# Redesigning a nanobody against PTS glucose transporter subunit IIA

The target is subunit IIA of a glucose phosphotransferase system (PTS) transporter from Erysipelotrichales. Proteins of this family relay a phosphoryl group during sugar uptake. The site in question is a largely hydrophobic patch of strands, loops and helices with a polar rim, and the binder is a 116-residue nanobody.

Target sequence: MFKFLKNKSKKKILAPSEGYLMDLKSSKDELFSQKTLGDGFYIKMSDDKVYSPINGVVVSVFPTNHAFCIKGHNGEEIMVHIGVDTNLLNNGVIESKFKKGDEISEGDLLAEINLEEFKRLRIDAEVYVFILNNLEIDKDYRNDKSYVYDGDCILEMKE

Starting nanobody: QVQLQESGGGLVQPGGSLRLSCAASGDTSSLFFMGWYRQSPGKQRELVATIFFTGSTRHVYSVKGRFTISRENAKNAWYLQMNSLKPEDTGVYYCHAADFDLRQSWGQGTQVTVSS

Predicted starting complex, target first:
């Protein structure tokens, strides 16, 4: 009974934003579209907020807050990457309270972006989720070009 | 950026083994991931394996169980151990790295030929 319940509950990867879910193959960044960073998805954001797709610990925060690596408690290693061509970003365009070592829960507000600055810099408001390690997908809910809400379950990983 | 130099390629019989090495010089403290690509005759360059700064690894399906990527931080080097080699593994193998700004560096390539 408990082993059965334990196996059910821990492995979801949630949508980090509201918007249109896209297959990685559509990305204009070749590292992303070729899955060099792993399988995953991205969202053409309809809002300025990015939420954590998993429970875990923040193990890296990139300069200007444009990317975060989160190690899940069940062994997931996830990268959340905000935008492409991020060498154009200045401090303050993406704001986050999270630092390396912080605990984070799924649905926590990971970052907020300044959409006017993204538009001025000609950076598309997109958020990518990559599975960095070799986890197998158990259930795949990705539907290319579908509309999703933050917190919607997109992937369930095998134990 | 870093400069990358491969070694360890060569001619080997099917079922044999080779170990490729990639040595990095320059500022290696900012590397996000390192890896190997290969290009077979008449085909596009394809990913073989990646190792991230966390130590996590990825291998493409066609080499899973036969190839192992690893790193040696003290030497700023990473390796591709290739076992149970098949003729379809023949190609030029390139080491590859990216920093946390996703700036890429490539080696010059080393030939691997699996032939009787």

All structures and outcomes here come from a structural model, so they are plausible predictions that no measurement has confirmed. Numbering runs sequentially along each chain and follows no antibody scheme.

At the start, the nanobody's CDR1 lays Phe32 and Phe33 over the target surface formed by Thr36, Leu37, Phe62, Cys69 and Met79. CDR2 runs from target Ser60 past Glu77 to the loop around Leu132, while CDR3 meets target Leu31, Phe32 and Phe62. Both chains have a Phe32, so I specify which is meant. Every substitution is in the nanobody, and each candidate is built on the current lead, the best design so far.

## 1. Leu102→Phe

Binding with Leu102→Phe is predicted to improve. In CDR3, the leucine rests on target Leu31 and Phe32. The phenylalanine keeps Leu31, leaves target Phe32 and extends to Leu37, Phe62, Met79 and His81. Covering more of this hydrophobic patch probably outweighs the loss of binder Arg58's hydrogen bonds to the backbone of target Ile131 and Asn133. This candidate becomes the current lead.

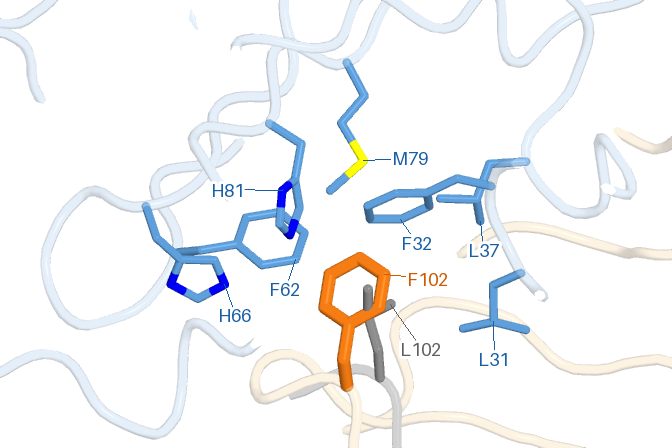
Leu102→Phe among target Leu31, Leu37, Phe62, Met79 and His81, with the old side chain gray, the new one orange and target residues blue. In every panel, a dashed line is a polar contact in that particular model; the discussion ignores those that don't recur across predictions.

## 2. Thr54→Val and Asp101→Asn

The variant with Thr54→Val and Asp101→Asn, set against the current lead, is a stronger binder in the model. In CDR2, Thr54 hydrogen-bonds to target Glu77, whereas valine, similar in shape but nonpolar, settles against Val59. In CDR3, position 101 sheds its charge and trades a faint contact with target Pro63 for one with Asn87. Either change could be responsible, and both are carried forward.

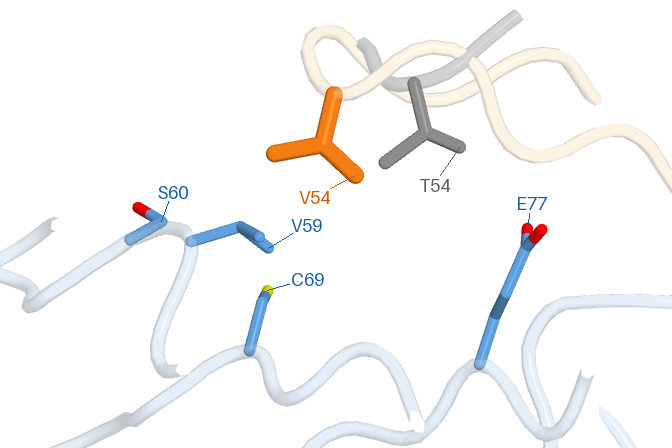
Thr54→Val beside target Val59, Ser60, Cys69 and Glu77.

## 3. Phe53→Asp and Phe102→Leu

With Phe53→Asp and Phe102→Leu in place, the binder is predicted to outperform the current lead. Phe53 of CDR2 lies against target Ser60, which the aspartate only grazes. The restored Leu102 holds target Leu31 and Phe32 but gives up Leu37 and His81.

Both positions lose contact, so any explanation probably lies nearby. Binder Val54 now reaches target Lys71, and binder Phe100 gains Pro63 and a backbone hydrogen bond to His66. The loops may simply seat better, though neither substitution can take the credit alone. This is the new lead.

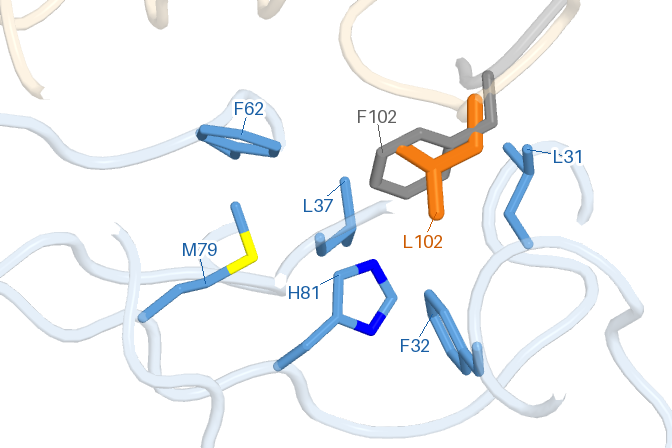
Phe102→Leu near target Leu31, Phe32, Leu37 and His81.

## 4. Thr50→His and Phe100→Tyr

Against the target, the form with Thr50→His and Phe100→Tyr is predicted to perform far worse than the current lead. Thr50 of CDR2 only brushes target Thr36, while histidine presses against it and hydrogen-bonds to its backbone. Tyr100 preserves the phenylalanine's contacts with target Phe62, Pro63 and His66. Elsewhere, binder Val54 loses target Lys71 and binder Ser56 loses Leu132. The bulkier histidine may displace CDR2, but the contacts hardly account for so large a drop. Neither change is kept.

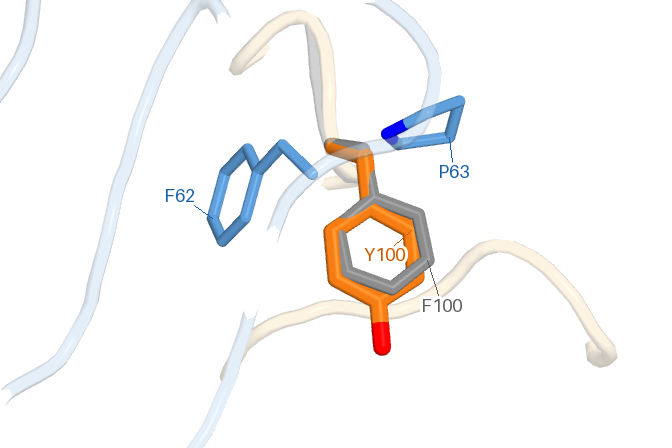
Phe100→Tyr against target Phe62 and Pro63.

## 5. Phe33→Leu and Ser56→Ala

Adding Phe33→Leu and Ser56→Ala should make binding about the same. Leucine covers target Thr36 and Leu37 as the ring does. Alanine stays against target Glu77 and Leu132 but cannot make the serine's hydrogen bond to Glu77, and binder Val54 lets go of Lys71. The ring and the hydroxyl both look dispensable here, unless the two effects cancel. The lead is unchanged.

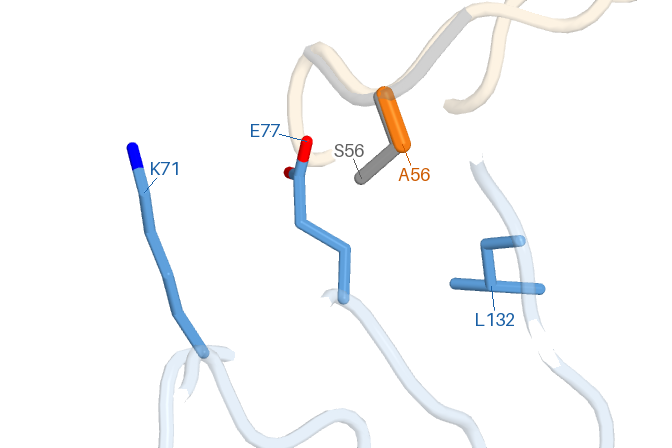
Ser56→Ala beside target Lys71, Glu77 and Leu132.

## 6. Val54→Phe and Phe100→Lys

With Val54→Phe and Phe100→Lys, predicted binding falls steeply. Val54 sits among target Val59, Cys69 and Lys71, with a backbone hydrogen bond to Lys71. Phenylalanine keeps Val59 and Cys69 but exchanges Lys71 for Leu132. Binder Phe52, Ser56 and Arg58 lose target Leu37, Leu132 and Gly38, respectively, which suggests crowding along CDR2. Lys100 retains the old contacts, though it brings a charge to nonpolar target Phe62 and Pro63. The pair is dropped.

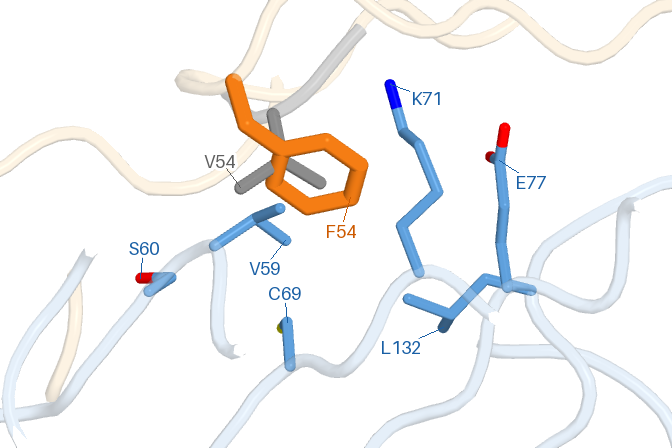
Val54→Phe among target Val59, Cys69, Lys71 and Leu132.

## 7. Arg58→Ile

Binding with Arg58→Ile is expected to worsen. This CDR2 arginine hydrogen-bonds to the backbone of target Thr36 and lies along Gly38, Leu132, Asn133 and Asn134. Isoleucine keeps Leu132 and Asn133 and finds Leu37, but it is too short and nonpolar to bridge the two loops in the same way. Binder Thr50 picks up a bond to the Thr36 backbone, apparently without compensating, and binder Val54 loses target Cys69 and Lys71. Arginine stays.

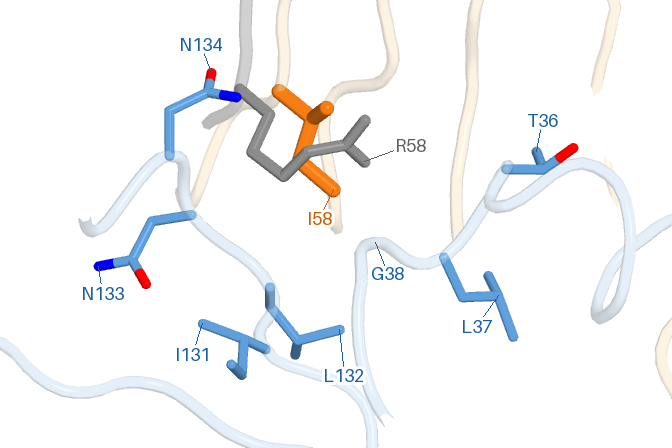
Arg58→Ile near target Thr36, Leu37, Gly38, Leu132 and Asn134.

## 8. Val54→Phe

The Val54→Phe variant, compared with the current lead, is a weaker binder in the prediction. As in candidate 6, the ring swaps target Lys71 for Leu132, and the same neighboring CDR2 contacts disappear. The ring is thus harmful on its own, probably because it is too large for the space. The drop is smaller this time, which suggests that Lys100 added a cost in that pairing. Valine stays.

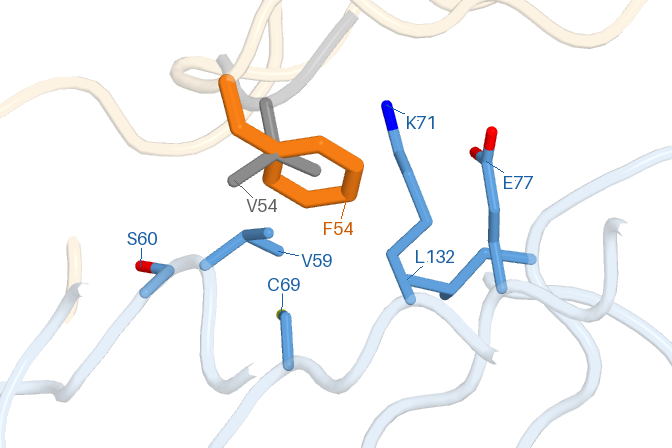
Val54→Phe on its own, with target Val59, Cys69, Lys71 and Leu132.

## 9. Phe32→Leu and Phe33→Leu

With Phe32→Leu and Phe33→Leu in place, the binder is predicted to underperform the current lead. Binder Phe32 spans target Phe62, Cys69 and Met79, and leucine falls short of Cys69. Leu33 holds target Leu37 but loses Thr36, while binder Val54 loses Lys71. Since Leu33 is tolerated in candidate 5, suspicion falls on position 32. Both rings remain.

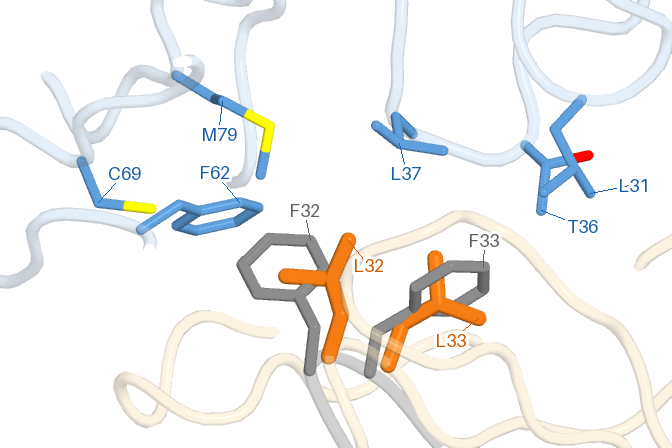
Phe32→Leu and Phe33→Leu over target Thr36, Leu37, Phe62, Cys69 and Met79.

## 10. Phe32→Pro and Ser56→Asn

The form with Phe32→Pro and Ser56→Asn is computed to perform far worse against the target than the current lead. Proline makes no lasting contact where the ring covered target Phe62, Cys69 and Met79. Asn56 abandons Glu77 and Leu132 and only skims target Lys100. The whole nanobody shifts, with binder Phe33 and Phe52 moving onto target Phe62, as though filling the vacancy. Losing a hydrophobic anchor is a plausible cause, but the asparagine may contribute. Neither is kept.

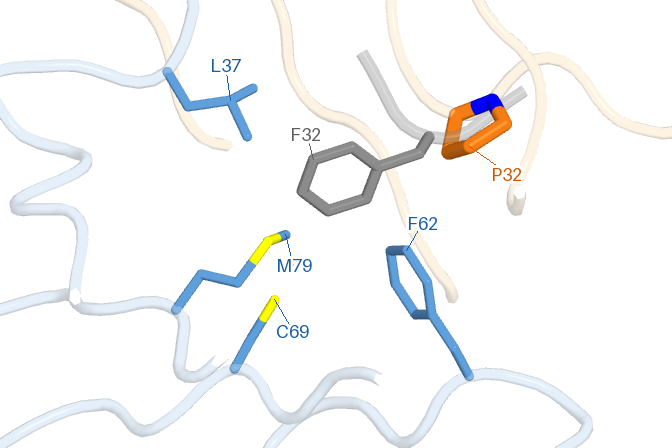
Phe32→Pro by target Leu37, Phe62, Cys69 and Met79.

## 11. Phe100→Val

Adding Phe100→Val should leave binding essentially unchanged. Valine still touches target Phe62 and Pro63, and the hydrogen bond to His66 survives because it comes from the binder's backbone. A compact nonpolar side chain seems to be enough here. With no gain, the lead keeps Phe100.

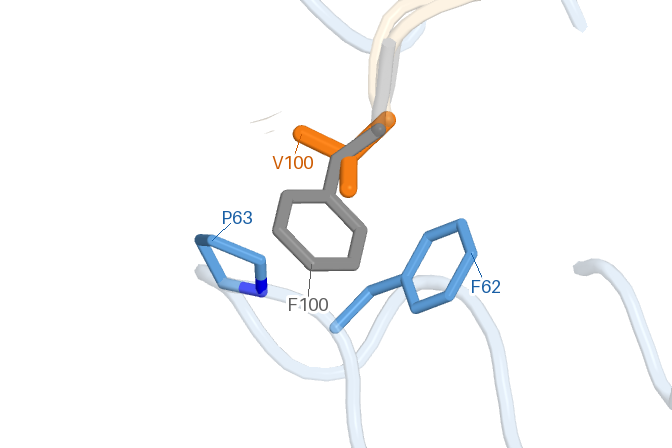
Phe100→Val against target Phe62 and Pro63.

## 12. Phe52→His and Ser56→Gly

What happens to predicted binding with Phe52→His and Ser56→Gly is that it goes down. Phe52 of CDR2 bridges target Leu37 and Leu132. Histidine keeps Leu132 and hydrogen-bonds to Glu77, but loses Leu37. Gly56 loses the serine's bond to Glu77 and its contact with Leu132, and binder Val54 slips off target Cys69 and Lys71. Poorer hydrophobic cover and a more flexible loop may both contribute. The lead stands.

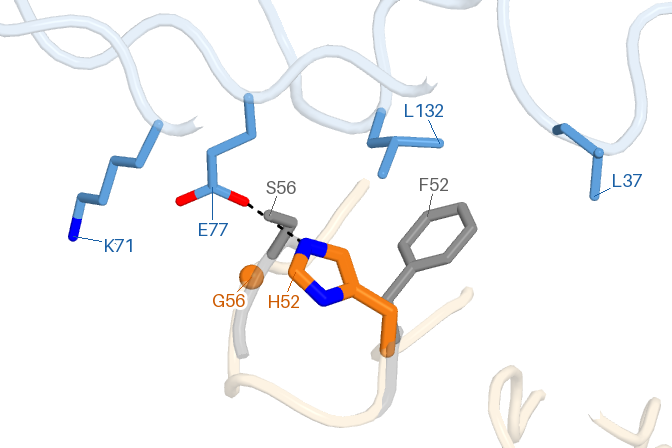
Phe52→His and Ser56→Gly near target Leu37, Lys71, Glu77 and Leu132.

## 13. Phe52→Leu and Leu102→Glu

Binding with Phe52→Leu and Leu102→Glu worsens in the model. Leu52 reaches target Leu132 but not Leu37. Glu102 keeps target Leu31 and Phe32 and adds a hydrogen bond to His81, though a carboxylate may be costly in such nonpolar surroundings. Binder Phe33 also moves from target Thr36 to Phe62 and Met79, and binder Val54 loses Cys69 and Lys71. The two effects cannot be separated, and neither substitution is adopted.

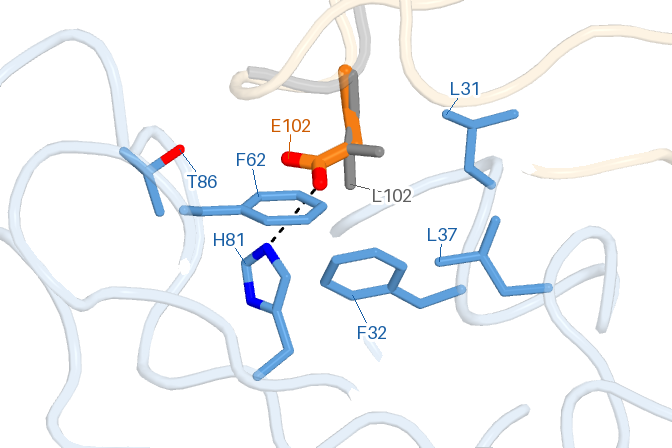
Leu102→Glu among target Leu31, Phe32 and His81.

## 14. Phe32→Leu

Set against the current lead, the Phe32→Leu variant is a weaker predicted binder. Leucine again keeps target Phe62 and Met79 but misses Cys69, this time with no other contact changing. That supports the reading of candidate 9: this spot seems to need the breadth of the ring as well as its hydrophobicity. The binder keeps Phe32.

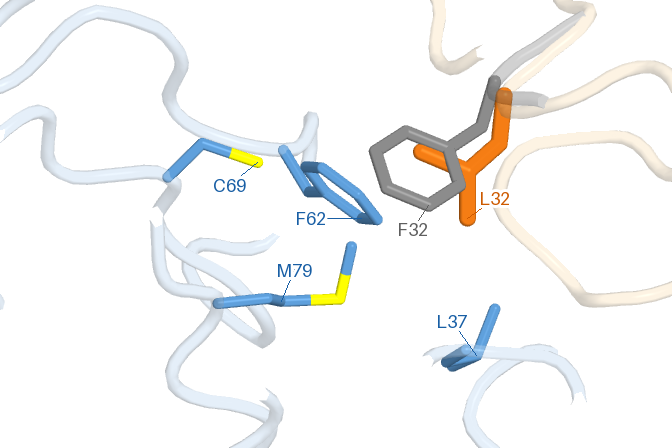
Phe32→Leu on its own, with target Phe62, Cys69 and Met79.

## 15. Val54→Asp and Phe100→Tyr

With Val54→Asp and Phe100→Tyr in place, the binder is expected to fall far short of the current lead. The model cannot place it reliably, so there are no new contacts to read. Aspartate would bring a charge to target Val59 and Cys69, close to the acidic Glu77. Tyr100, however, also appears in the steep decline of candidate 4, so either could be at fault. Both are discarded.

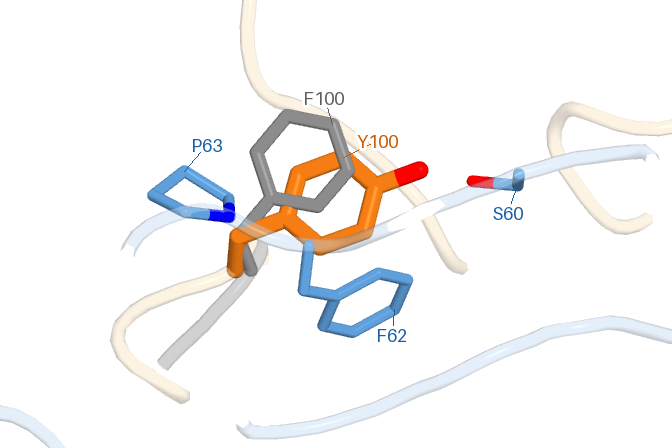
Phe100→Tyr laid onto the earlier design's pose, near target Ser60, Phe62 and Pro63.

## 16. Thr50→Ser and Phe52→Leu

Against the target, the form with Thr50→Ser and Phe52→Leu should perform worse than the current lead. Serine loses the threonine's slight contact with target Thr36, and Leu52 again misses Leu37. Binder Val54 loses target Cys69 and Lys71, and binder Ser56 loses Leu132. Every replacement of Phe52 gives up Leu37 and fares worse, which points to the phenyl ring, although none is tested alone. The lead is retained.

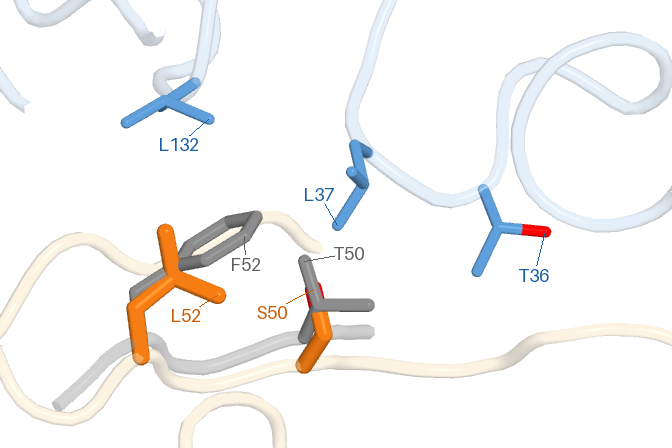
Phe52→Leu and Thr50→Ser near target Thr36, Leu37 and Leu132.

## 17. Asp53→Leu and Phe100→Met

Adding Asp53→Leu and Phe100→Met should make binding weaker. Leu53 loses even the aspartate's light touch on target Ser60, and may leave a nonpolar group facing solvent. Met100 preserves the contacts with target Phe62, Pro63 and His66. Binder Val54 loses its packing and hydrogen bond with target Lys71, but so does candidate 5 at no evident cost, so the contacts leave this result unexplained. Neither change is kept.

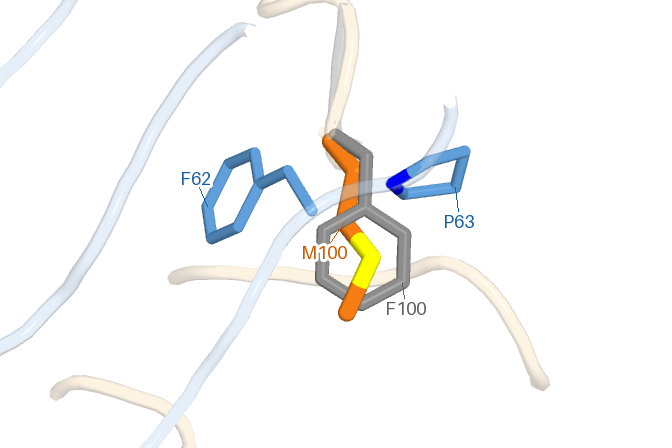
Phe100→Met against target Phe62 and Pro63.

## The final design

The best design overall is candidate 3, which differs from the start by Phe53→Asp, Thr54→Val and Asp101→Asn. It is predicted to bind far better than the starting nanobody, and its interface is modelled with confidence. In that model, binder Asn101 hydrogen-bonds to target Thr86 and rests against Asn87.

Final nanobody: QVQLQESGGGLVQPGGSLRLSCAASGDTSSLFFMGWYRQSPGKQRELVATIFDVGSTRHVYSVKGRFTISRENAKNAWYLQMNSLKPEDTGVYYCHAADFNLRQSWGQGTQVTVSS

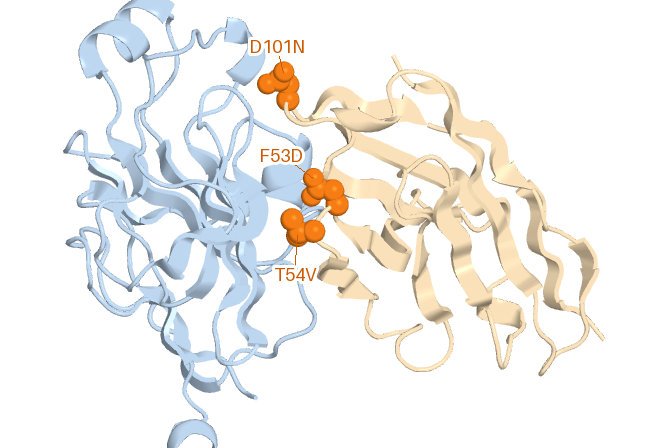
The whole final complex, with the target pale blue, the binder pale orange and the side chains that differ from the start shown as orange spheres.

## What this target wants from a binder

The predictions favor a hydrophobic center held by well-fitted side chains. The clearest preferences, each tested singly, are phenylalanine at binder position 32 across target Phe62, Cys69 and Met79, compact valine at 54 by Val59 and Lys71, and arginine at 58 between the Thr36 and Leu132 loops. Phenylalanine at 52, bridging target Leu37 and Leu132, also looks important, as does the combination of Asp53 and Asn101 with Val54, though these are never isolated.

Other binder positions appear more forgiving. Position 33 takes phenylalanine or leucine, 56 serine or alanine, and 100 phenylalanine or valine. Leucine and phenylalanine each feature in a lead at 102, beside target Leu31.

The predictions argue against shrinking binder residue 32, putting a ring at 54 or replacing Arg58 with a shorter nonpolar residue. On evidence from paired substitutions only, they also discourage charges at 54, 100 and 102, tyrosine at 100 and changes to Thr50. New hydrogen bonds from His50, His52 and Glu102 all come in candidates predicted to bind more weakly, so the model favors preserving the packing of CDR1 and CDR2 over adding polar contacts at its expense.